The target is riboflavin kinase from Candidatus Altarchaeales.

Target sequence: MKIFTMKFKGTVASGLKEGAYYVEIYKEKIKNILGIVPFPGTLNLKCDKDVCAEIFDGLKNLKFKEIDGFDGLKGVRFIKCVIKKEKRTDAWIVIPEIRKHNFVEIISDVCLRKELKLKDRDEVSIFFVLNGNLLMFKSHYFQNEILKIS

Starting minibinder: SPLKDSNKSFIEQLLELAKKIKDKEIRERVIKTILELKKMNEEATTMAELERVKDKLTDTALFAHAVIDEENN

Folding the sequences together gives this model.
Amino acid sequence: MKIFTMKFKGTVASGLKEGAYYVEIYKEKIKNILGIVPFPGTLNLKCDKDVCAEIFDGLKNLKFKEIDGFDGLKGVRFIKCVIKKEKRTDAWIVIPEIRKHNFVEIISDVCLRKELKLKDRDEVSIFFVLNGNLLMFKSHYFQNEILKIS
Amino acid sequence: SPLKDSNKSFIEQLLELAKKIKDKEIRERVIKTILELKKMNEEATTMAELERVKDKLTDTALFAHAVIDEENN
């Protein structure tokens, strides 16, 4: 089994208040499965179109933590990541069961904008881990940004 | 257990990744953490313990990659 650490870049998009609403609805389930008290909000990242599509489709095939649908709400999956500008912090990539946006959504136990001093259109790096060979052939973009594991 | 064996392989690859860290103090701390996780993996008797080890290995890999990226860019 080969392990890959993957890196991609995105730019901070304008905040939408819907993220805080949904984080609050899922809050207790997020605490239970991620072991964090989530900050009520999402950081939205605008990525290249191909990067966004590959993240959404590729991450659905990875091991993840998951909240099943409940009370008429859809399920959601989470992939552990590190988000970095000058400083770095732990976070989670949010993968909704149904893709509603072309943004990559990130949650954390801290306000990421404050913690990393982020402003709209700032560029950030996201690091995550792949377990397997399937995405290795599809991730030509990520190979330029990825440390190869020996 | 398949997860225990998978974690062993992850540990071996992560030790190789840690060698690429240039900062000696950070490298030694990361290697120490990996070796502690190796012991935890060897002693684990439940799937919950094995999954916890995998989660911590993932955290360590992300930290190491971010450090190496900073050192090289």

All structures and binding outcomes here are computed predictions, not measurements.

## Leu17 to Arg

Leu17, on the binder's first helix, rests against target Leu147. With arginine here, the variant ranks lower than the starting design, which remains the baseline. No reliable pose emerges, but a charged side chain is probably a poor partner for that leucine.

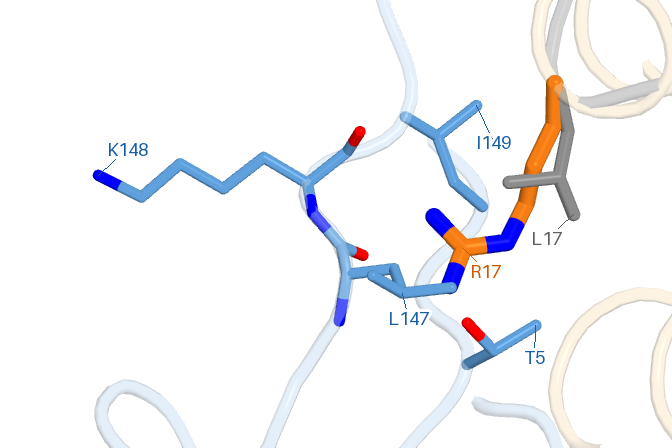
Leu17 to Arg, overlaid on the baseline pose, with the old side chain gray, the new one orange and target Thr5, Leu147, Lys148 and Ile149 blue. In every panel, a dashed line is a polar contact in that particular model; the text counts only contacts that most of the models share.

## Ala61 to Glu

Ala61, on the binder's third helix, only grazes target Thr5 and Val129. Predicted affinity decreases sharply with glutamate. The binder cannot be placed with confidence, perhaps because this spot has little room for a longer, charged group.

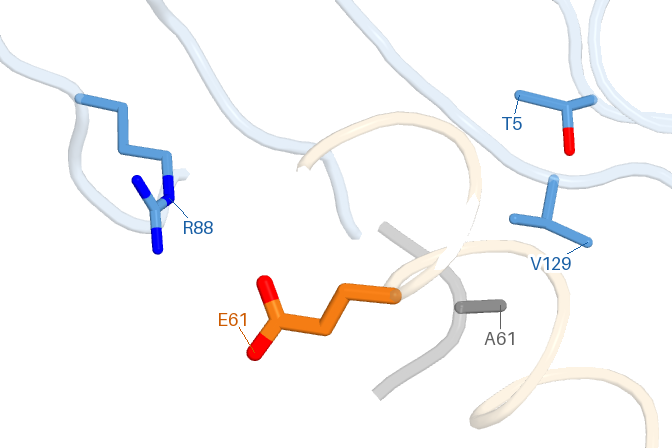
Ala61 to Glu, near target Thr5, Arg88 and Val129.

## Leu62 to Phe

Next along the helix, Leu62 nestles among target Lys80, Cys81, Val82, Phe127, Phe128 and Val129. The phenylalanine variant ranks far lower. Its pose is uncertain, but since both side chains are hydrophobic, the ring's size or shape is the likely problem.

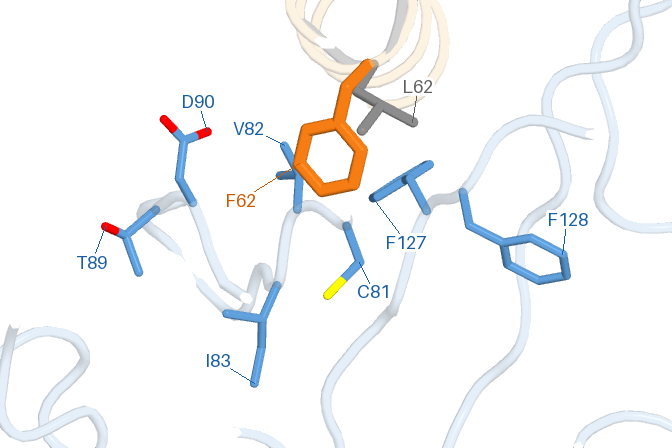
Leu62 to Phe, overlaid on the baseline pose, with target residues including Cys81, Val82, Phe127 and Phe128.

## Thr58 to Ile

Thr58, a turn earlier on the third helix, lies against target Val129. The swap to isoleucine is expected to enhance affinity, and it joins the baseline. Ile58 keeps that contact and reaches target Lys80, plausibly offering more nonpolar surface to the lysine's hydrocarbon stem. Binder Glu51 also gains a salt bridge to target Lys63.

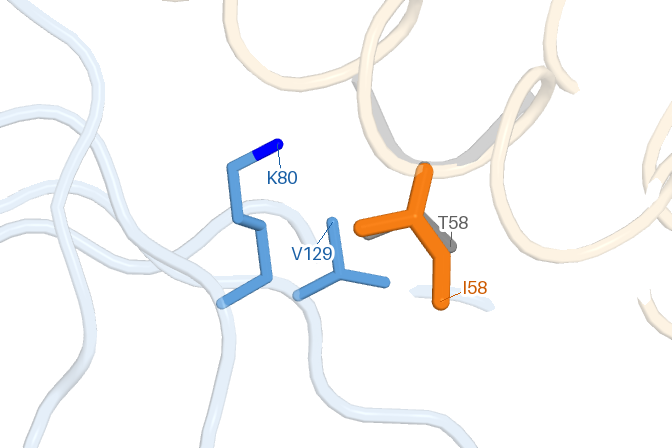
Thr58 to Ile, beside target Lys80 and Val129.

## Asp55 to Gln

Asp55, also on the third helix, forms a salt bridge with target Lys65. The predicted effect of glutamine is negative. Gln55 merely brushes target Lys65, Lys80 and Trp92, and binder Glu51 and Lys54 lose their contacts with target Lys63. Giving up a well-placed charge pair probably contributes.

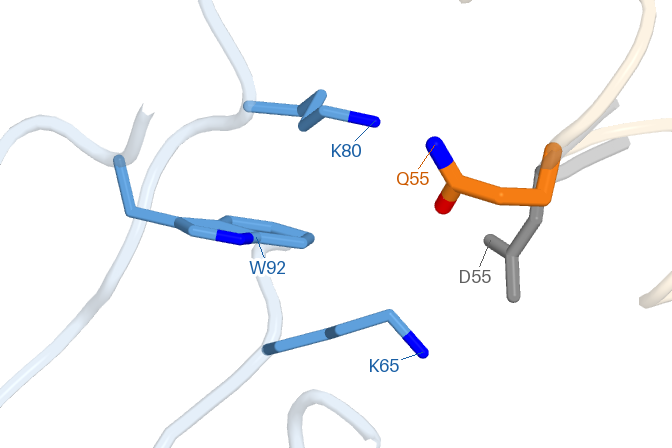
Asp55 to Gln, with target Lys65, Lys80 and Trp92.

## Glu51 to Val

Glu51, earlier on the same helix, holds the salt bridge to target Lys63. With valine, predicted affinity increases, and the swap is carried forward. Val51 has no lasting contact with the target. Binder Ser6 gains a hydrogen bond to target Asn131, while binder Lys54, Ile58 and His65 lose interactions with target Lys63, Val129 and Thr5, respectively. These contacts do not explain the gain.

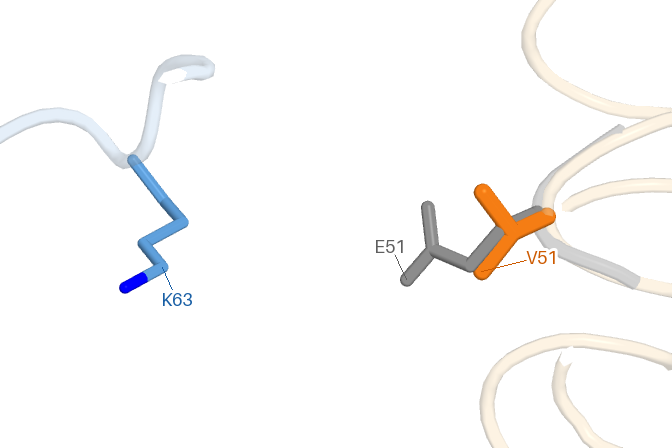
Glu51 to Val, near target Lys63.

## Asp59 to Asn

Asp59, on the third helix, pairs its charge with target Lys80. Asparagine, similar in shape but neutral, is expected to reduce affinity. A hydrogen bond to that lysine replaces the salt bridge, which suggests that the charge itself matters here.

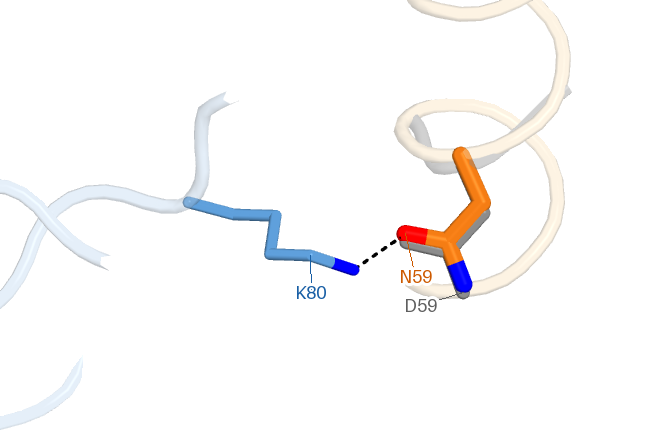
Asp59 to Asn, beside target Lys80.

## Ala66 to Val

Farther along the third helix, Ala66 just reaches target Val82, Arg88 and Phe127. The valine variant ranks far higher and becomes the baseline. Val66 sits snugly against all three, apparently filling space that alanine leaves empty. Elsewhere, binder Phe10 meets target Asn131, binder Leu17 meets target Thr5, and binder His65 hydrogen-bonds to the backbone of target Met6, although binder Ser6 loses its hydrogen bond.

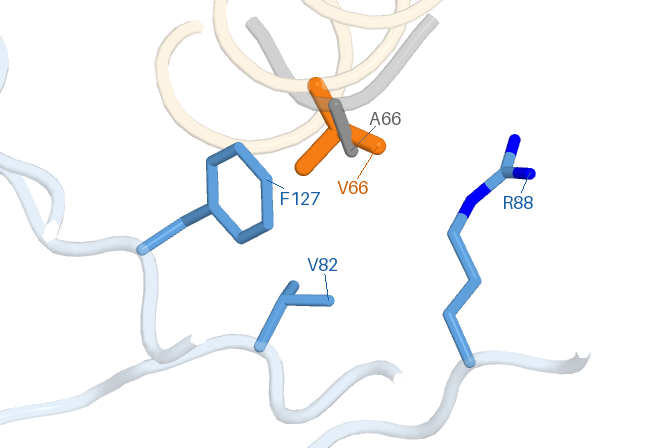
Ala66 to Val, among target Val82, Arg88 and Phe127.

## Leu62 to Asn

Binder Leu62 still spans the target strands carrying Val82 and Phe127. The predicted effect of asparagine is strongly negative. Asn62 only skims target Val129, the binder shifts, and its first helix loses contacts. A short polar amide seems unable to anchor this largely hydrophobic patch.

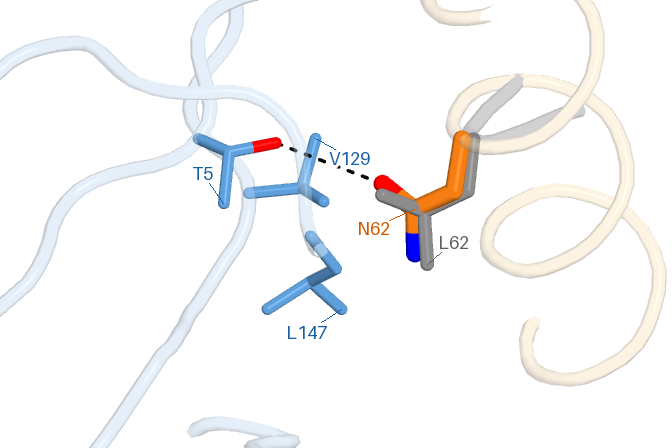
Leu62 to Asn, with the old binder overlaid on the new pose, near target Thr5, Val129 and Leu147.

## Leu62 to Glu

This swap puts an acid in place of the same leucine, whose target neighbors include Lys80 as well as Val82 and Phe127. Predicted affinity decreases steeply. There is no dependable pose, and the cost of burying a charge probably outweighs any attraction to the lysine.

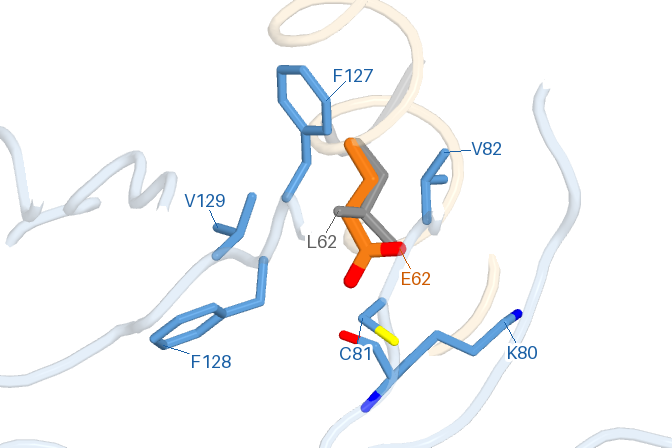
Leu62 to Glu, overlaid on the baseline pose, with target Lys80 through Val82 and Phe127 through Val129.

## Leu62 to Gln

Glutamine brings glutamate's length, without its charge, to the seat Leu62 occupies on those target strands. The variant ranks far lower. Again the pose is unresolved, suggesting that polarity is costly here even in a neutral side chain.

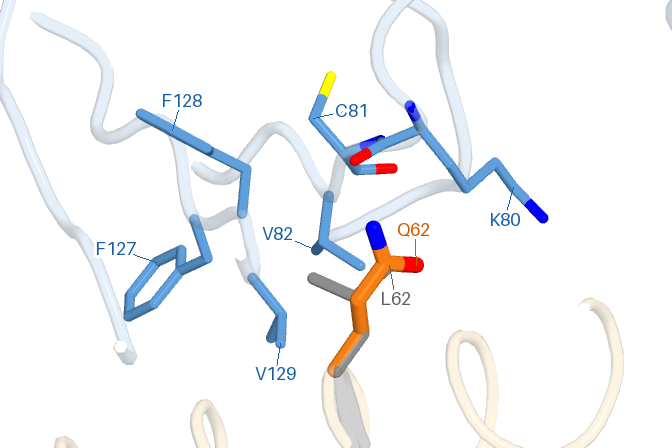
Leu62 to Gln, overlaid on the baseline pose, with target Lys80 through Val82 and Phe127 through Val129.

## Asn73 to Gln

Asn73, in the loop at the binder's end, lightly touches target Lys7. Glutamine leaves predicted affinity essentially unchanged and is not kept. It makes the same glancing contact, so this position probably contributes little.

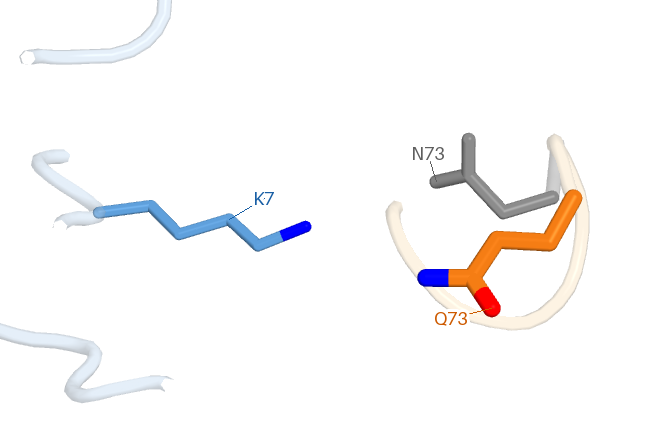
Asn73 to Gln, near target Lys7.

## Asp55 to Arg

This swap reverses the charge of binder Asp55, the partner of target Lys65. It is expected to reduce affinity. Arg55 loses the salt bridge and makes only faint contact with target Ile33, and a positive side chain is likely unwelcome beside the lysine.

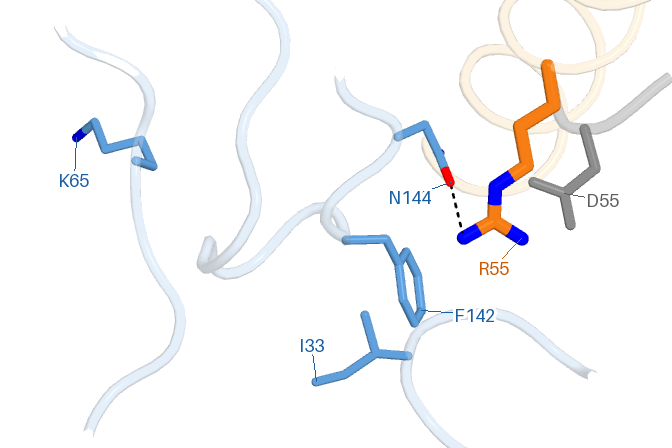
Asp55 to Arg, with target Ile33, Lys65, Phe142 and Asn144.

## Leu14 to Ala

Leu14, on the first helix, has marginal contact with target Ile3. The alanine variant ranks about level with the baseline, which stays as it is. Ala14 still grazes that isoleucine, though binder Ala61 eases off target Val129. Leucine's extra bulk appears to add little to the interface.

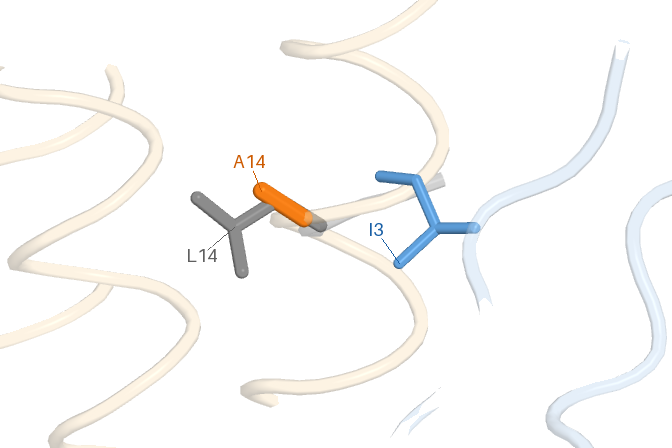
Leu14 to Ala, beside target Ile3.

## Leu62 to Val

Here a smaller, branched side chain replaces binder Leu62 against target Lys80 through Val82 and Phe127 through Val129. The predicted effect is roughly neutral, and leucine stays. Val62 keeps all those partners except Lys80, while binder Leu17 loses its contact with target Thr5. Taken together, the swaps here suggest a site that wants a medium-sized aliphatic group.

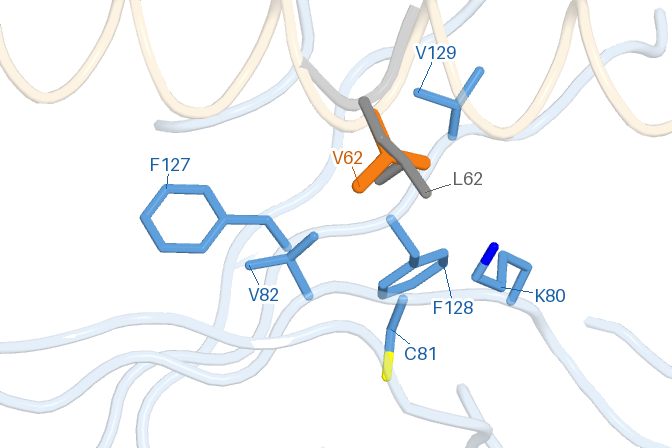
Leu62 to Val, with target Lys80 through Val82 and Phe127 through Val129.

## His65 to Phe

His65, on the third helix, lies against target Thr5, Met6 and Phe127 and hydrogen-bonds to the Met6 backbone. Predicted affinity decreases with phenylalanine. The new ring touches the same residues but cannot make the hydrogen bond, which is the likeliest cause. Binder Leu17 also parts from target Thr5.

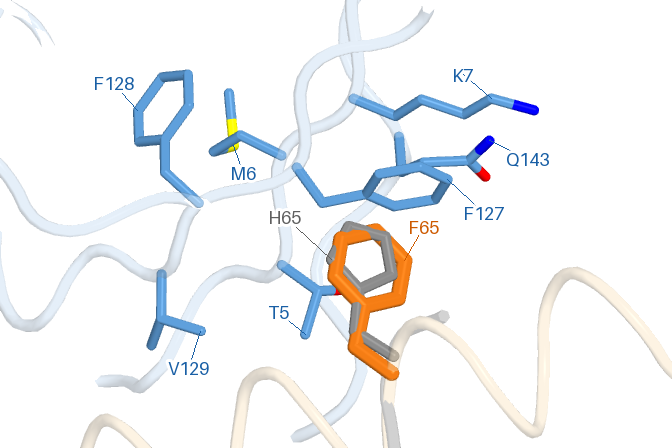
His65 to Phe, with target residues including Thr5, Met6, Lys7 and Phe127.

## Asp55 to Glu

This swap lengthens binder Asp55, the acid paired with target Lys65, by one methylene. The variant ranks lower. The salt bridge survives, but the first helix's contacts rearrange: binder Phe10 leaves target Asn131, and binder Leu17 trades target Thr5 for Leu147. Charge alone seems insufficient, and aspartate's shorter reach may seat the binder better.

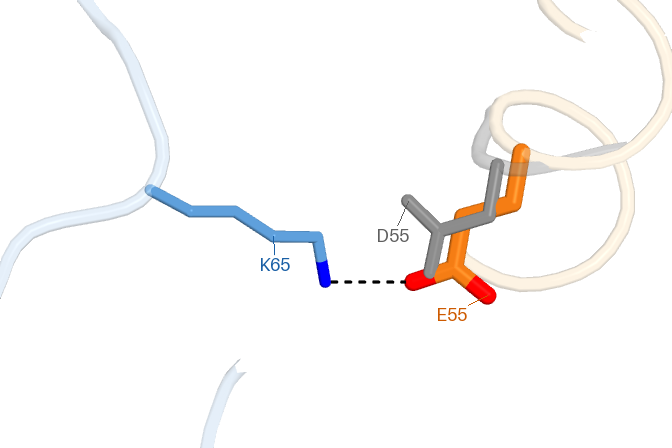
Asp55 to Glu, beside target Lys65.

## What the target wants

The best design carries Glu51 to Val, Thr58 to Ile and Ala66 to Val. It ranks far higher than the start, and its interface is predicted with confidence.

Final minibinder: SPLKDSNKSFIEQLLELAKKIKDKEIRERVIKTILELKKMNEEATTMAELVRVKDKLIDTALFAHVVIDEENN

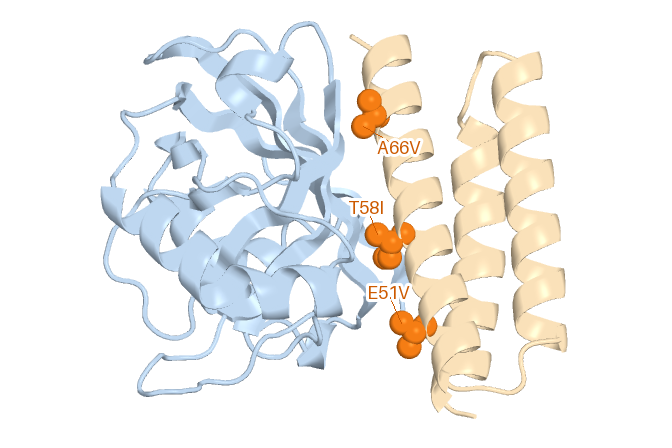
The final complex, with the target pale blue, the binder pale orange and the side chains that differ from the start as orange spheres.

The predictions favor a third helix that lays aliphatic side chains across the target's strands. Binder position 62 is central and takes leucine or valine. Valine at 66 covers target Val82, Arg88 and Phe127, isoleucine at 58 leans on target Lys80, and alanine suits 61, beside target Val129. Histidine at 65 supplies both a ring and a hydrogen bond to the target's backbone.

Around this core, binder acids meet target bases. Aspartate is favored at 55, facing Lys65, and at 59, facing Lys80. Binder Asp69 pairs with target Lys7, and binder Glu70 with target Lys84 and Arg88, though neither acid is varied here. Not every modelled salt bridge needs keeping, since valine outranks glutamate at binder position 51. On the first helix, Phe10 and Gln13, also untested, hold the target's N-terminal segment, with Leu17 alongside.

The predictions argue against polar, charged or bulky aromatic residues at binder position 62, glutamate at 61, arginine at 17, phenylalanine at 65, and any loss of negative charge at 55 or 59. At 55, even a longer acid is disfavored.